Scientist: The target is serine acetyltransferase from Gordonibacter pamelaeae, in a sequence that may be one domain of it: MLRKYGLEIPAAATIGGGLYLGHAFNITVNPAAVIGRNCNLHKGVTIGQENRGKRKGAPRIGDRVWIGANSTVVGNVSIGTDVLIAPNSYVNCDVPSHSIVLGSPCKIIPRANATEGYINSRV
The starting binder, a minibinder of 66 residues: GEEEYETKKFFKEMLSDPELAREFLEIFKDFSIEEMFEIFSEMFPGLSEEEFKELYEEFKRKAAAA

A model of the two together, with the target as the first chain:
């Protein structure tokens, strides 16, 4: 577990290469979460589990997902590849690849190359 | 009503961190105000276009001033 700057990323979490932490402050990742390659997490991001209901569990997040500041991704949901989650969003649903996501409750906007210009590191 | 309050709250929360507000505006820089209204009216049903435009323009002004 990284414990600097209010960062909670447990060793048990499955994280692909090229993870970038923008202003790594108050970022929390549930140990059951799966995060793909070349994702960017920003300050105040929570990747959390849901303890009951049909979405009980932790998120599975694909490659090239940019998660804006103060956003939450929660529950047994699948986030595709090339997804830009705007700041201050609450995501408790499946998100297709090639999307921009905004709001609480969130709105999904299809967008080819959604993370172009936002994700600079790739492995 | 409730939809106007929720919209105002959404923008107020972002304004507490000006970097957050500016990043939001950059992400949606190519969206017209009408397109933004359509998104917000789906999130908060019942929101009038006039109410949204006033709130969004105020948000933009406050984000620029921060």
């Amino acid at each position: 577990m990284l414990r600097k700057y209010g960062l909670e990323i447990p060793a048990a979490a499955t994280i692909g290469g090229g993870l970038y932490l923008g202003h790594a402050f108050n970022i929390t990742v549930n140990p059951a979460a799966v995060i793909g390659r070349n994702c960017n997490l920003h300050k105040g991001v929570t990747i959390g589990q849901e303890n009951r209901g049909k979405r009980k569990g932790a998120p599975r997040i694909g490659d090239r997902v940019w998660i804006g500041a103060n956003s939450t991704v929660v529950g047994n949901v699948s986030i595709g590849t090339d997804v830009l989650i705007a700041p201050n969003s609450y995501v408790n649903c499946d998100v297709p690849s090639h999307s921009i996501v905004l709001g609480s409750p969130c709105k999904i906007i299809p967008r080819a190359n959604a993370t172009e210009g936002y994700i600079n590191s790739r492995v | 009503g409730e939809e106007e309050y929720e919209t105002k709250k959404f923008f107020k929360e972002m304004l507490s961190d000006p970097e957050l507000a500016r990043e939001f505006l950059e992400i949606f820089k190519d969206f017209s105000i009408e397109e933004m209204f359509e998104i917000f009216s789906e999130m908060f049903p019942g929101l009038s276009e006039e109410e949204f435009k006033e709130l969004y323009e105020e948000f933009k002004r406050k984000a620029a001033a921060a």
Every structure and every effect discussed here is computed from modelled interfaces, and none of it is measured in an experiment. What is the net effect on binding when the template is altered to give the E13->M mutant?

Colleague: A net loss in predicted binding, so the template stays as it is. Residue 13 is on the binder's first helix, and the substitution trades a negatively charged side chain for a greasy one. Neither the template nor the mutant has a pose the model is sure of, so there are no contacts to explain the result.

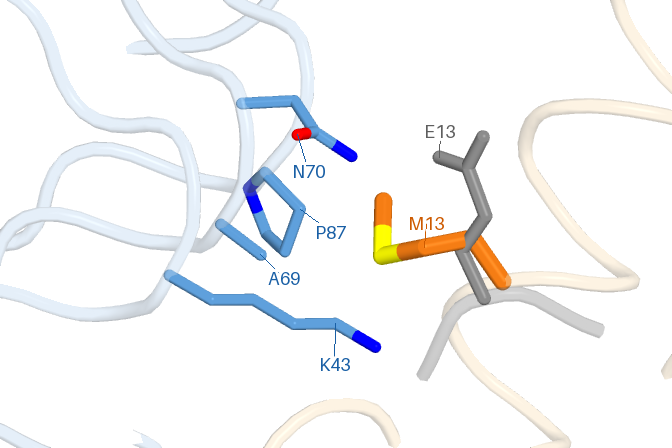
Close-up of E13->M, with the old side chain gray, the new one orange and target residues K43, A69, N70 and P87 blue; the old binder is laid onto the new pose. In every panel, a dashed line is a polar contact in that particular model; the description keeps to bonds found in a majority of the models.

Scientist: How would you characterise the impact of E42->D, on the third helix, on the bound state?

Colleague: The bound state is predicted to be essentially unaltered, and the template keeps E42. In the mutant, D42 forms a salt bridge with the target's K107. The template still has no reliable pose to compare with, but both side chains are acids, and keeping the negative charge probably accounts for the small effect.

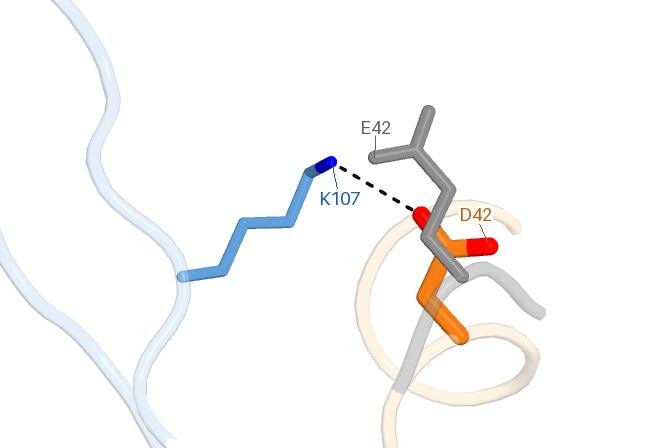
Close-up of E42->D beside the target's K107.

Scientist: What does the double mutant, I27->E on the second helix with F44->Q in a loop, do to the strength of the complex?

Colleague: It weakens it, by prediction, and the template is unchanged. Both substitutions put a polar side chain where a greasy one was, which could cost burial against the target. That is only a guess, since neither design has a dependable pose, and the pair can't tell us which change does the harm.

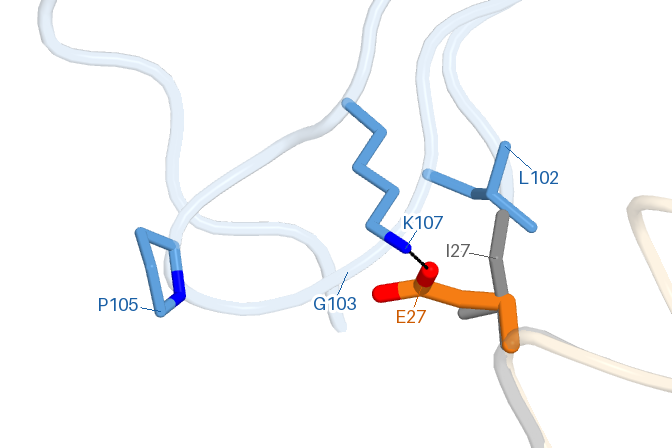
Close-up of I27->E, with the old binder laid onto the new pose and target residues L102, G103, P105 and K107 drawn.

Scientist: Back on the first helix, what is the net effect on binding of F10->Y?

Colleague: A large net gain in predicted binding, and this mutant becomes the template. It also comes with a pose that can be read. The side chain of Y10 hydrogen-bonds to the backbone of the target's P87 and rests against N88 and G103. Y keeps the aromatic ring of F and adds a hydroxyl, so the likely benefit is a polar contact that F cannot make.

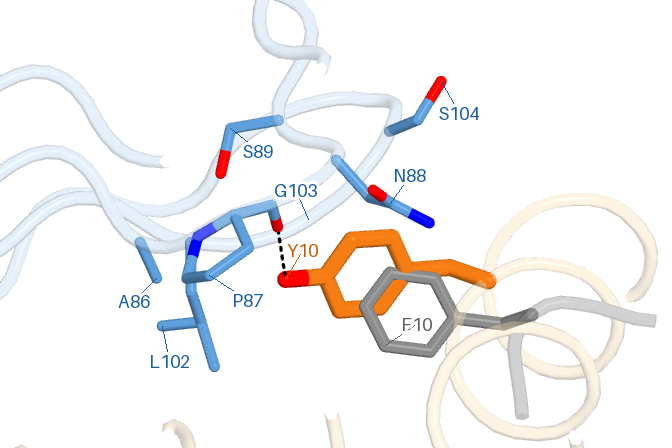
Close-up of F10->Y, with target residues A86, P87, N88, S89, L102, G103 and S104 drawn.

Scientist: With Y10 in the template, how do Y10->P and I27->M, made together, affect the bound state?

Colleague: The bound state is predicted to be strongly destabilised, and the template stays. Before the change, Y10 holds the P87 backbone, while I27 nestles against the target's L84, A86 and Y118 and its backbone hydrogen-bonds to Y118. In the mutant the confident pose is gone, and those contacts with it. P has no hydroxyl and fits poorly within a helix, so it is a plausible culprit, but I27->M changes at the same time and the blame can't be divided.

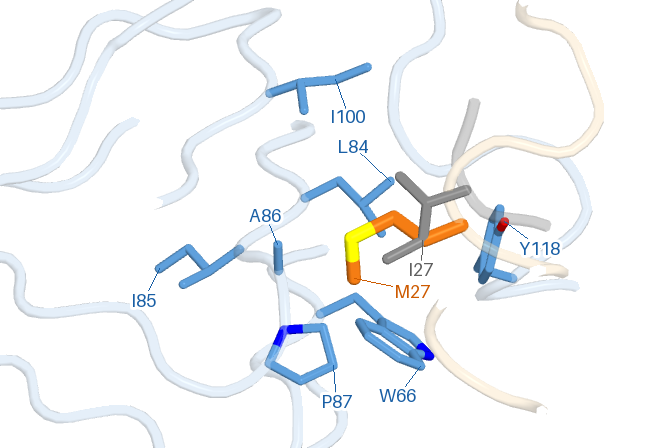
Close-up of I27->M, with target residues W66, L84, I85, A86, P87, I100 and Y118 drawn.

Scientist: What does F24->Y, on the second helix, do to the strength of the complex?

Colleague: It weakens it, according to the prediction, so F24 stays in the template. The listed contact doesn't change: F24 sits against the target's L102, and so does Y24. The contacts alone therefore don't explain the loss. One possibility is that the added hydroxyl is poorly suited to a greasy neighbour like L102.

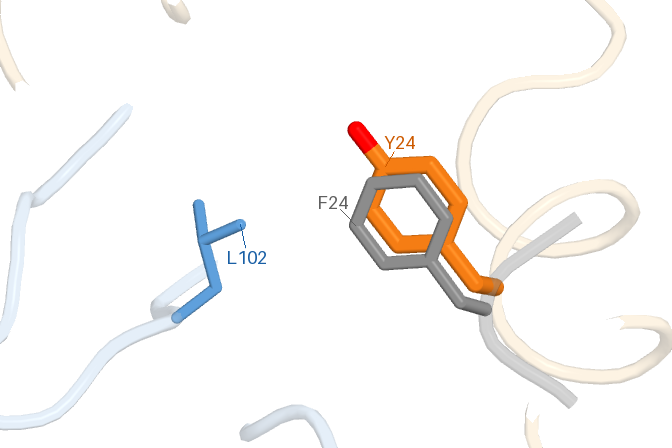
Close-up of F24->Y beside the target's L102.

Scientist: What is the net effect on binding of Y10->I, this time with nothing else changed?

Colleague: A large net loss in predicted binding, and the template keeps Y10. The bond to the P87 backbone and the contacts with N88 and G103 disappear along with the confident pose. I is greasy but has neither ring nor hydroxyl. Since F, which has the ring, also ranks far below Y here, the hydroxyl looks important.

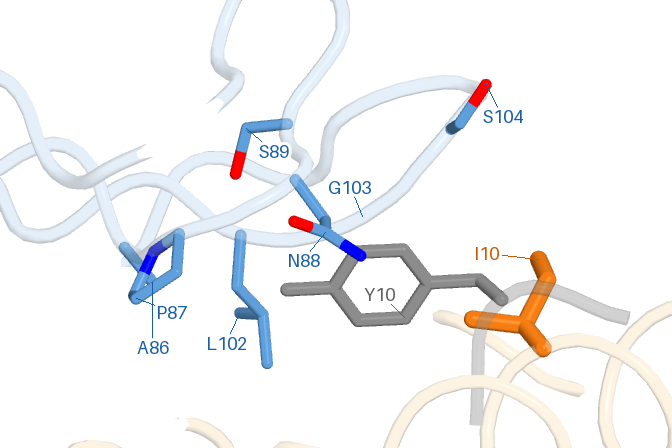
Close-up of Y10->I, with the mutant laid onto the earlier design's pose and target residues A86, P87, N88, S89, L102, G103 and S104 drawn.

Scientist: How would you characterise the impact of E26->D, on the second helix, on the bound state?

Colleague: The bound state is predicted to be stabilised, and the mutant is the new template. E26 reaches the target's Y118 only through a backbone hydrogen bond, whereas D26 is modelled bonding to Y118 with its side chain. The charge is the same and the side chain is shorter, so the better fit is probably a matter of length.

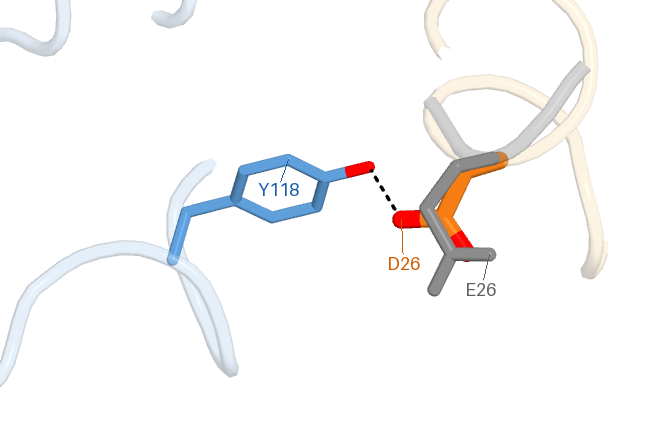
Close-up of E26->D beside the target's Y118.

Scientist: What do E6->R on the first helix and F40->L on the third, combined, do to the strength of the complex?

Colleague: They strengthen it, by prediction, and both carry forward into the template. E6 lies against the target's P105. R6 keeps that contact, adds S104 to it and hydrogen-bonds to S104 as well. Position 40 has no steady contact with the target before or after. The visible gain is at position 6, where a long side chain rich in hydrogen-bonding groups suits S104, but the two substitutions aren't tested apart, so neither earns the credit alone.

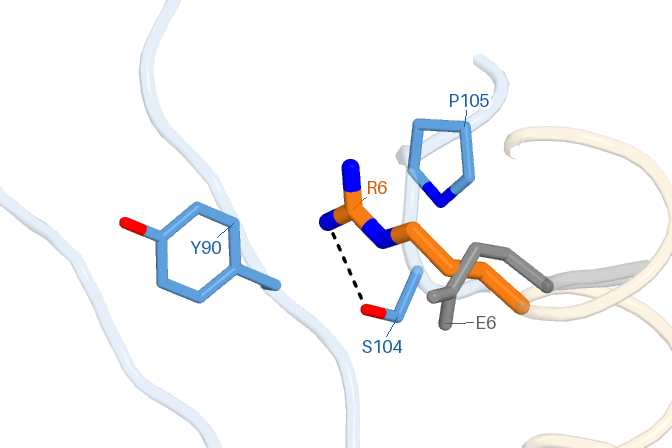
Close-up of E6->R, with target residues Y90, S104 and P105 drawn.

Scientist: What is the net effect on binding of D30->L, in the loop after the second helix?

Colleague: A net loss in predicted binding, so D30 stays. The backbone hydrogen bond from residue 30 to the target's R111 survives, and L30 even gains a contact with Y118. Elsewhere, E3 and R6 lose their contact with P105, and Y10 loses its bond to the P87 backbone, while new polar contacts form from Y10 and E13 to N88 and from D17 to K43. The likeliest local cost is D30's negative charge, which suits a spot near the positive R111.

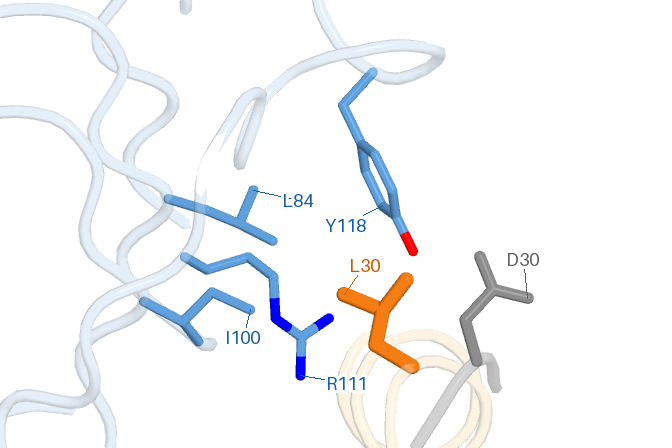
Close-up of D30->L, with target residues L84, I100, R111 and Y118 drawn.

Scientist: How does E23->I, on the second helix, affect the bound state?

Colleague: The bound state is predicted to be strongly destabilised, and the template is kept. E23 touches the target's W66 and P87, and I23 keeps only P87. The disturbance spreads: I27 loses both its backbone bond to Y118 and its packing there, and R6 comes away from P105. The substitution also removes a negative charge, which may matter here, although the model shows no charged partner for E23.

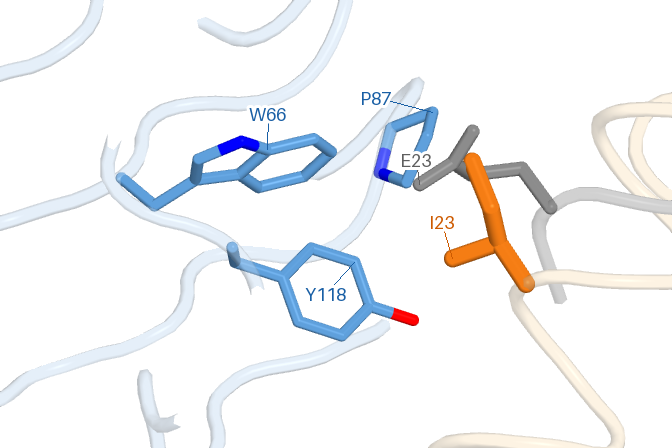
Close-up of E23->I, with target residues W66, P87 and Y118 drawn.

Scientist: What does I27->V do to the strength of the complex?

Colleague: It weakens it greatly, by prediction, and I27 remains in the template. I27 fills a greasy patch made by the target's L84, A86, I100 and Y118. V27 still meets L84 and A86 and keeps the backbone bond to Y118, but loses its packing on I100 and Y118. Contacts to P87 from L20, and to P105 from E3 and R6, go too, and extra hydrogen bonds from Y10 and E13 don't make up for it. V is one carbon smaller, which probably leaves the patch underfilled.

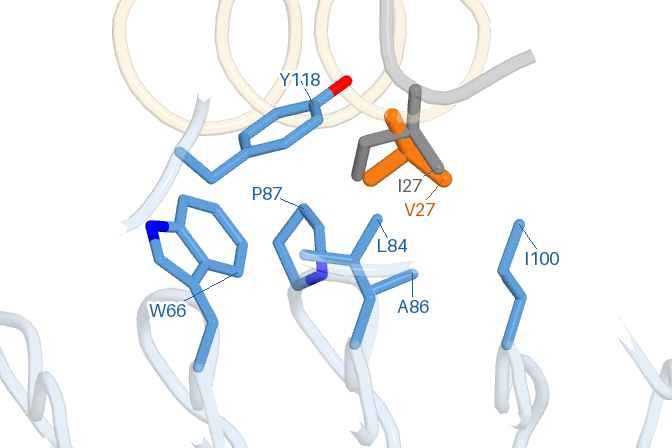
Close-up of I27->V, with target residues W66, L84, A86, P87, I100 and Y118 drawn.

Scientist: What is the net effect on binding when R6->Q and D26->F are made together?

Colleague: A large net loss in predicted binding, and the template doesn't change. R6 gives up its hydrogen bond to S104, and Q6 only grazes S104 and P105. D26 gives up two hydrogen bonds to Y118, one from its side chain and one from its backbone, and F26 leans on W66 and Y118 instead. E3 also leaves P105, and F28 leaves I100. Lost polar contacts are a reasonable explanation, but the model can't say which substitution costs more.

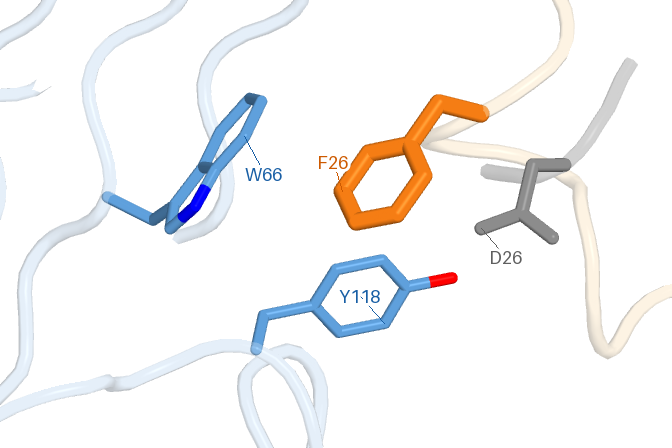
Close-up of D26->F, with target residues W66 and Y118 drawn.

Scientist: How would you characterise the impact of M43->L, on the third helix, on the bound state?

Colleague: The bound state is predicted to be destabilised, so M43 stays. M43 lies over the target's L102 and K107, while L43 covers K107 and I109. F44 moves in on L102 and G103, and Y10 gains a bond to the G103 backbone, but E3 and R6 lose P105 and I27 loses Y118. Both side chains are greasy, so shape is the likelier issue than polarity, though contacts shift in both directions and the cause stays uncertain.

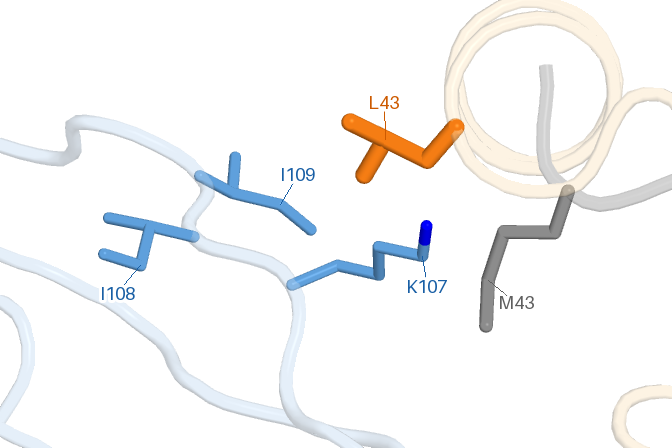
Close-up of M43->L, with the old binder laid onto the new pose and target residues K107, I108 and I109 drawn.

Scientist: What does F31->V, in the loop, do to the strength of the complex?

Colleague: It weakens it greatly, by prediction, and the template keeps F31. The ring of F31 covers the target's I100, I109 and R111, and V31 manages only a glancing touch on R111. A new salt bridge from E35 to R111 doesn't rescue the mutant, and R6 loses P105. V is probably too small to cover this greasy surface.

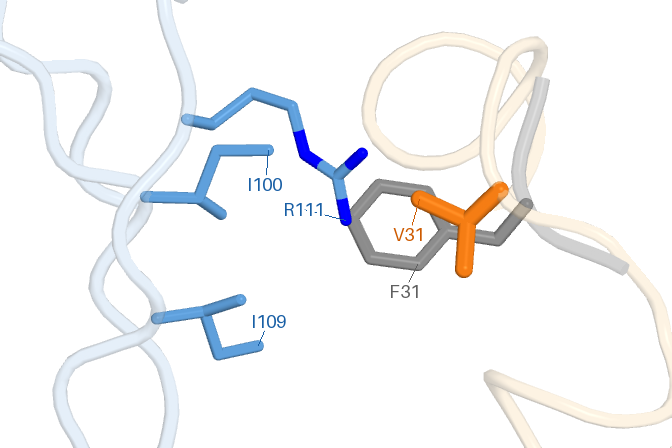
Close-up of F31->V, with target residues I100, I109 and R111 drawn.

Scientist: Position 24 again: what is the net effect on binding of F24->M?

Colleague: A net gain in predicted binding, and the mutant becomes the template. M24 rests on the target's L102 just as F24 does, so the local contact doesn't account for the gain. A salt bridge between E35 and R111 also appears, but the same bridge forms in the much weaker F31->V mutant, so it can't be the whole story. M is at least greasy, which suits L102 better than the hydroxyl of Y seems to.

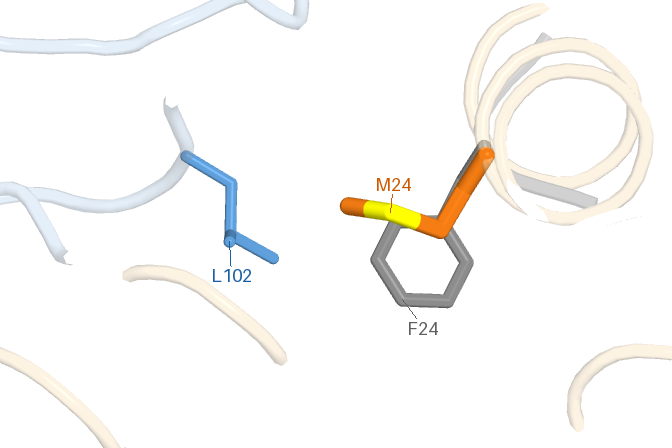
Close-up of F24->M beside the target's L102.

Scientist: And how does E23->Q affect the bound state?

Colleague: The bound state is predicted to be strongly destabilised, and the template keeps E23. On contacts alone this is surprising. Q23 still touches P87, adds W66 and hydrogen-bonds to the backbone of A69, and Y10 gains a bond to the G103 backbone. Q is nearly the same size as E but uncharged, so losing the negative charge is the one explanation that fits both Q and I at this position. It remains an inference.

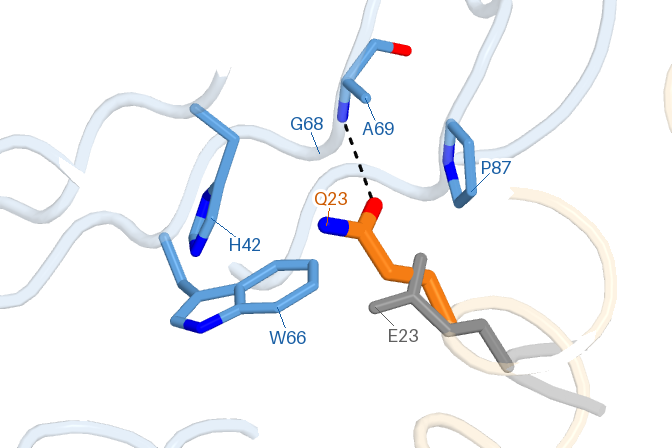
Close-up of E23->Q, with target residues H42, W66, G68, A69 and P87 drawn.

Scientist: Which design comes out best overall, and how does it differ from the start?

Colleague: The best is the template as it now stands, with E6->R, F10->Y, F24->M, E26->D and F40->L. It is predicted to bind far better than the starting design, and its modelled interface is a confident one.
Its sequence: GEEEYRTKKYFKEMLSDPELAREMLDIFKDFSIEEMFEILSEMFPGLSEEEFKELYEEFKRKAAAA

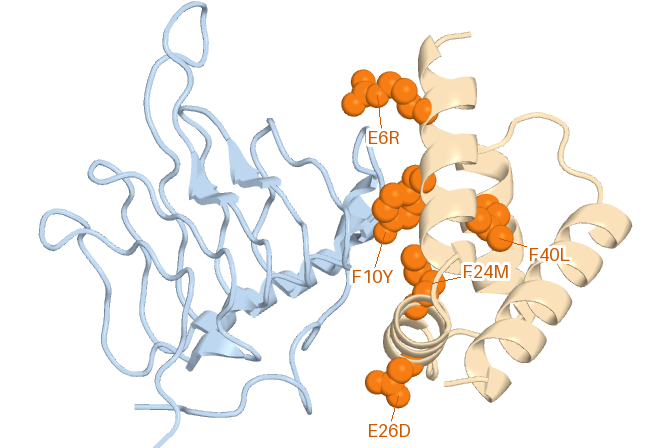
The whole final complex, with the target pale blue, the binder pale orange and the side chains that differ from the start shown as orange spheres.

Scientist: So what does this target want from a binder?

Colleague: The predictions favor a greasy core with polar contacts around it. At the core, I27 fills the patch of L84, A86, I100 and Y118, and even the small trim to V is costly. F31 covers I100, I109 and R111 and needs its bulk. F28 lies over I100, L102 and I109, though it is never varied. Position 24, against L102, favors M over F, and F over Y.

Position 10 calls for an aromatic ring with a hydroxyl, to reach the P87 backbone beside N88 and G103. F and I both fall far short, and P fails too, though only alongside another change.

Acids suit several places. D26 is preferred to E for bonding Y118, and E23 outranks both Q and I. D30 and E35 sit by the positive R111, and E42 pairs with K107, where D seems to do about as well. R6 reaches S104 and P105, but it is only ever tested with a partner, so its own value is unproven.

What to avoid, then, is shrinking the greasy side chains at 27 and 31, adding a hydroxyl at 24, or removing the charge at 23 or 30. It also pays not to count contacts alone: E23->Q gains several and is still predicted to bind far less well.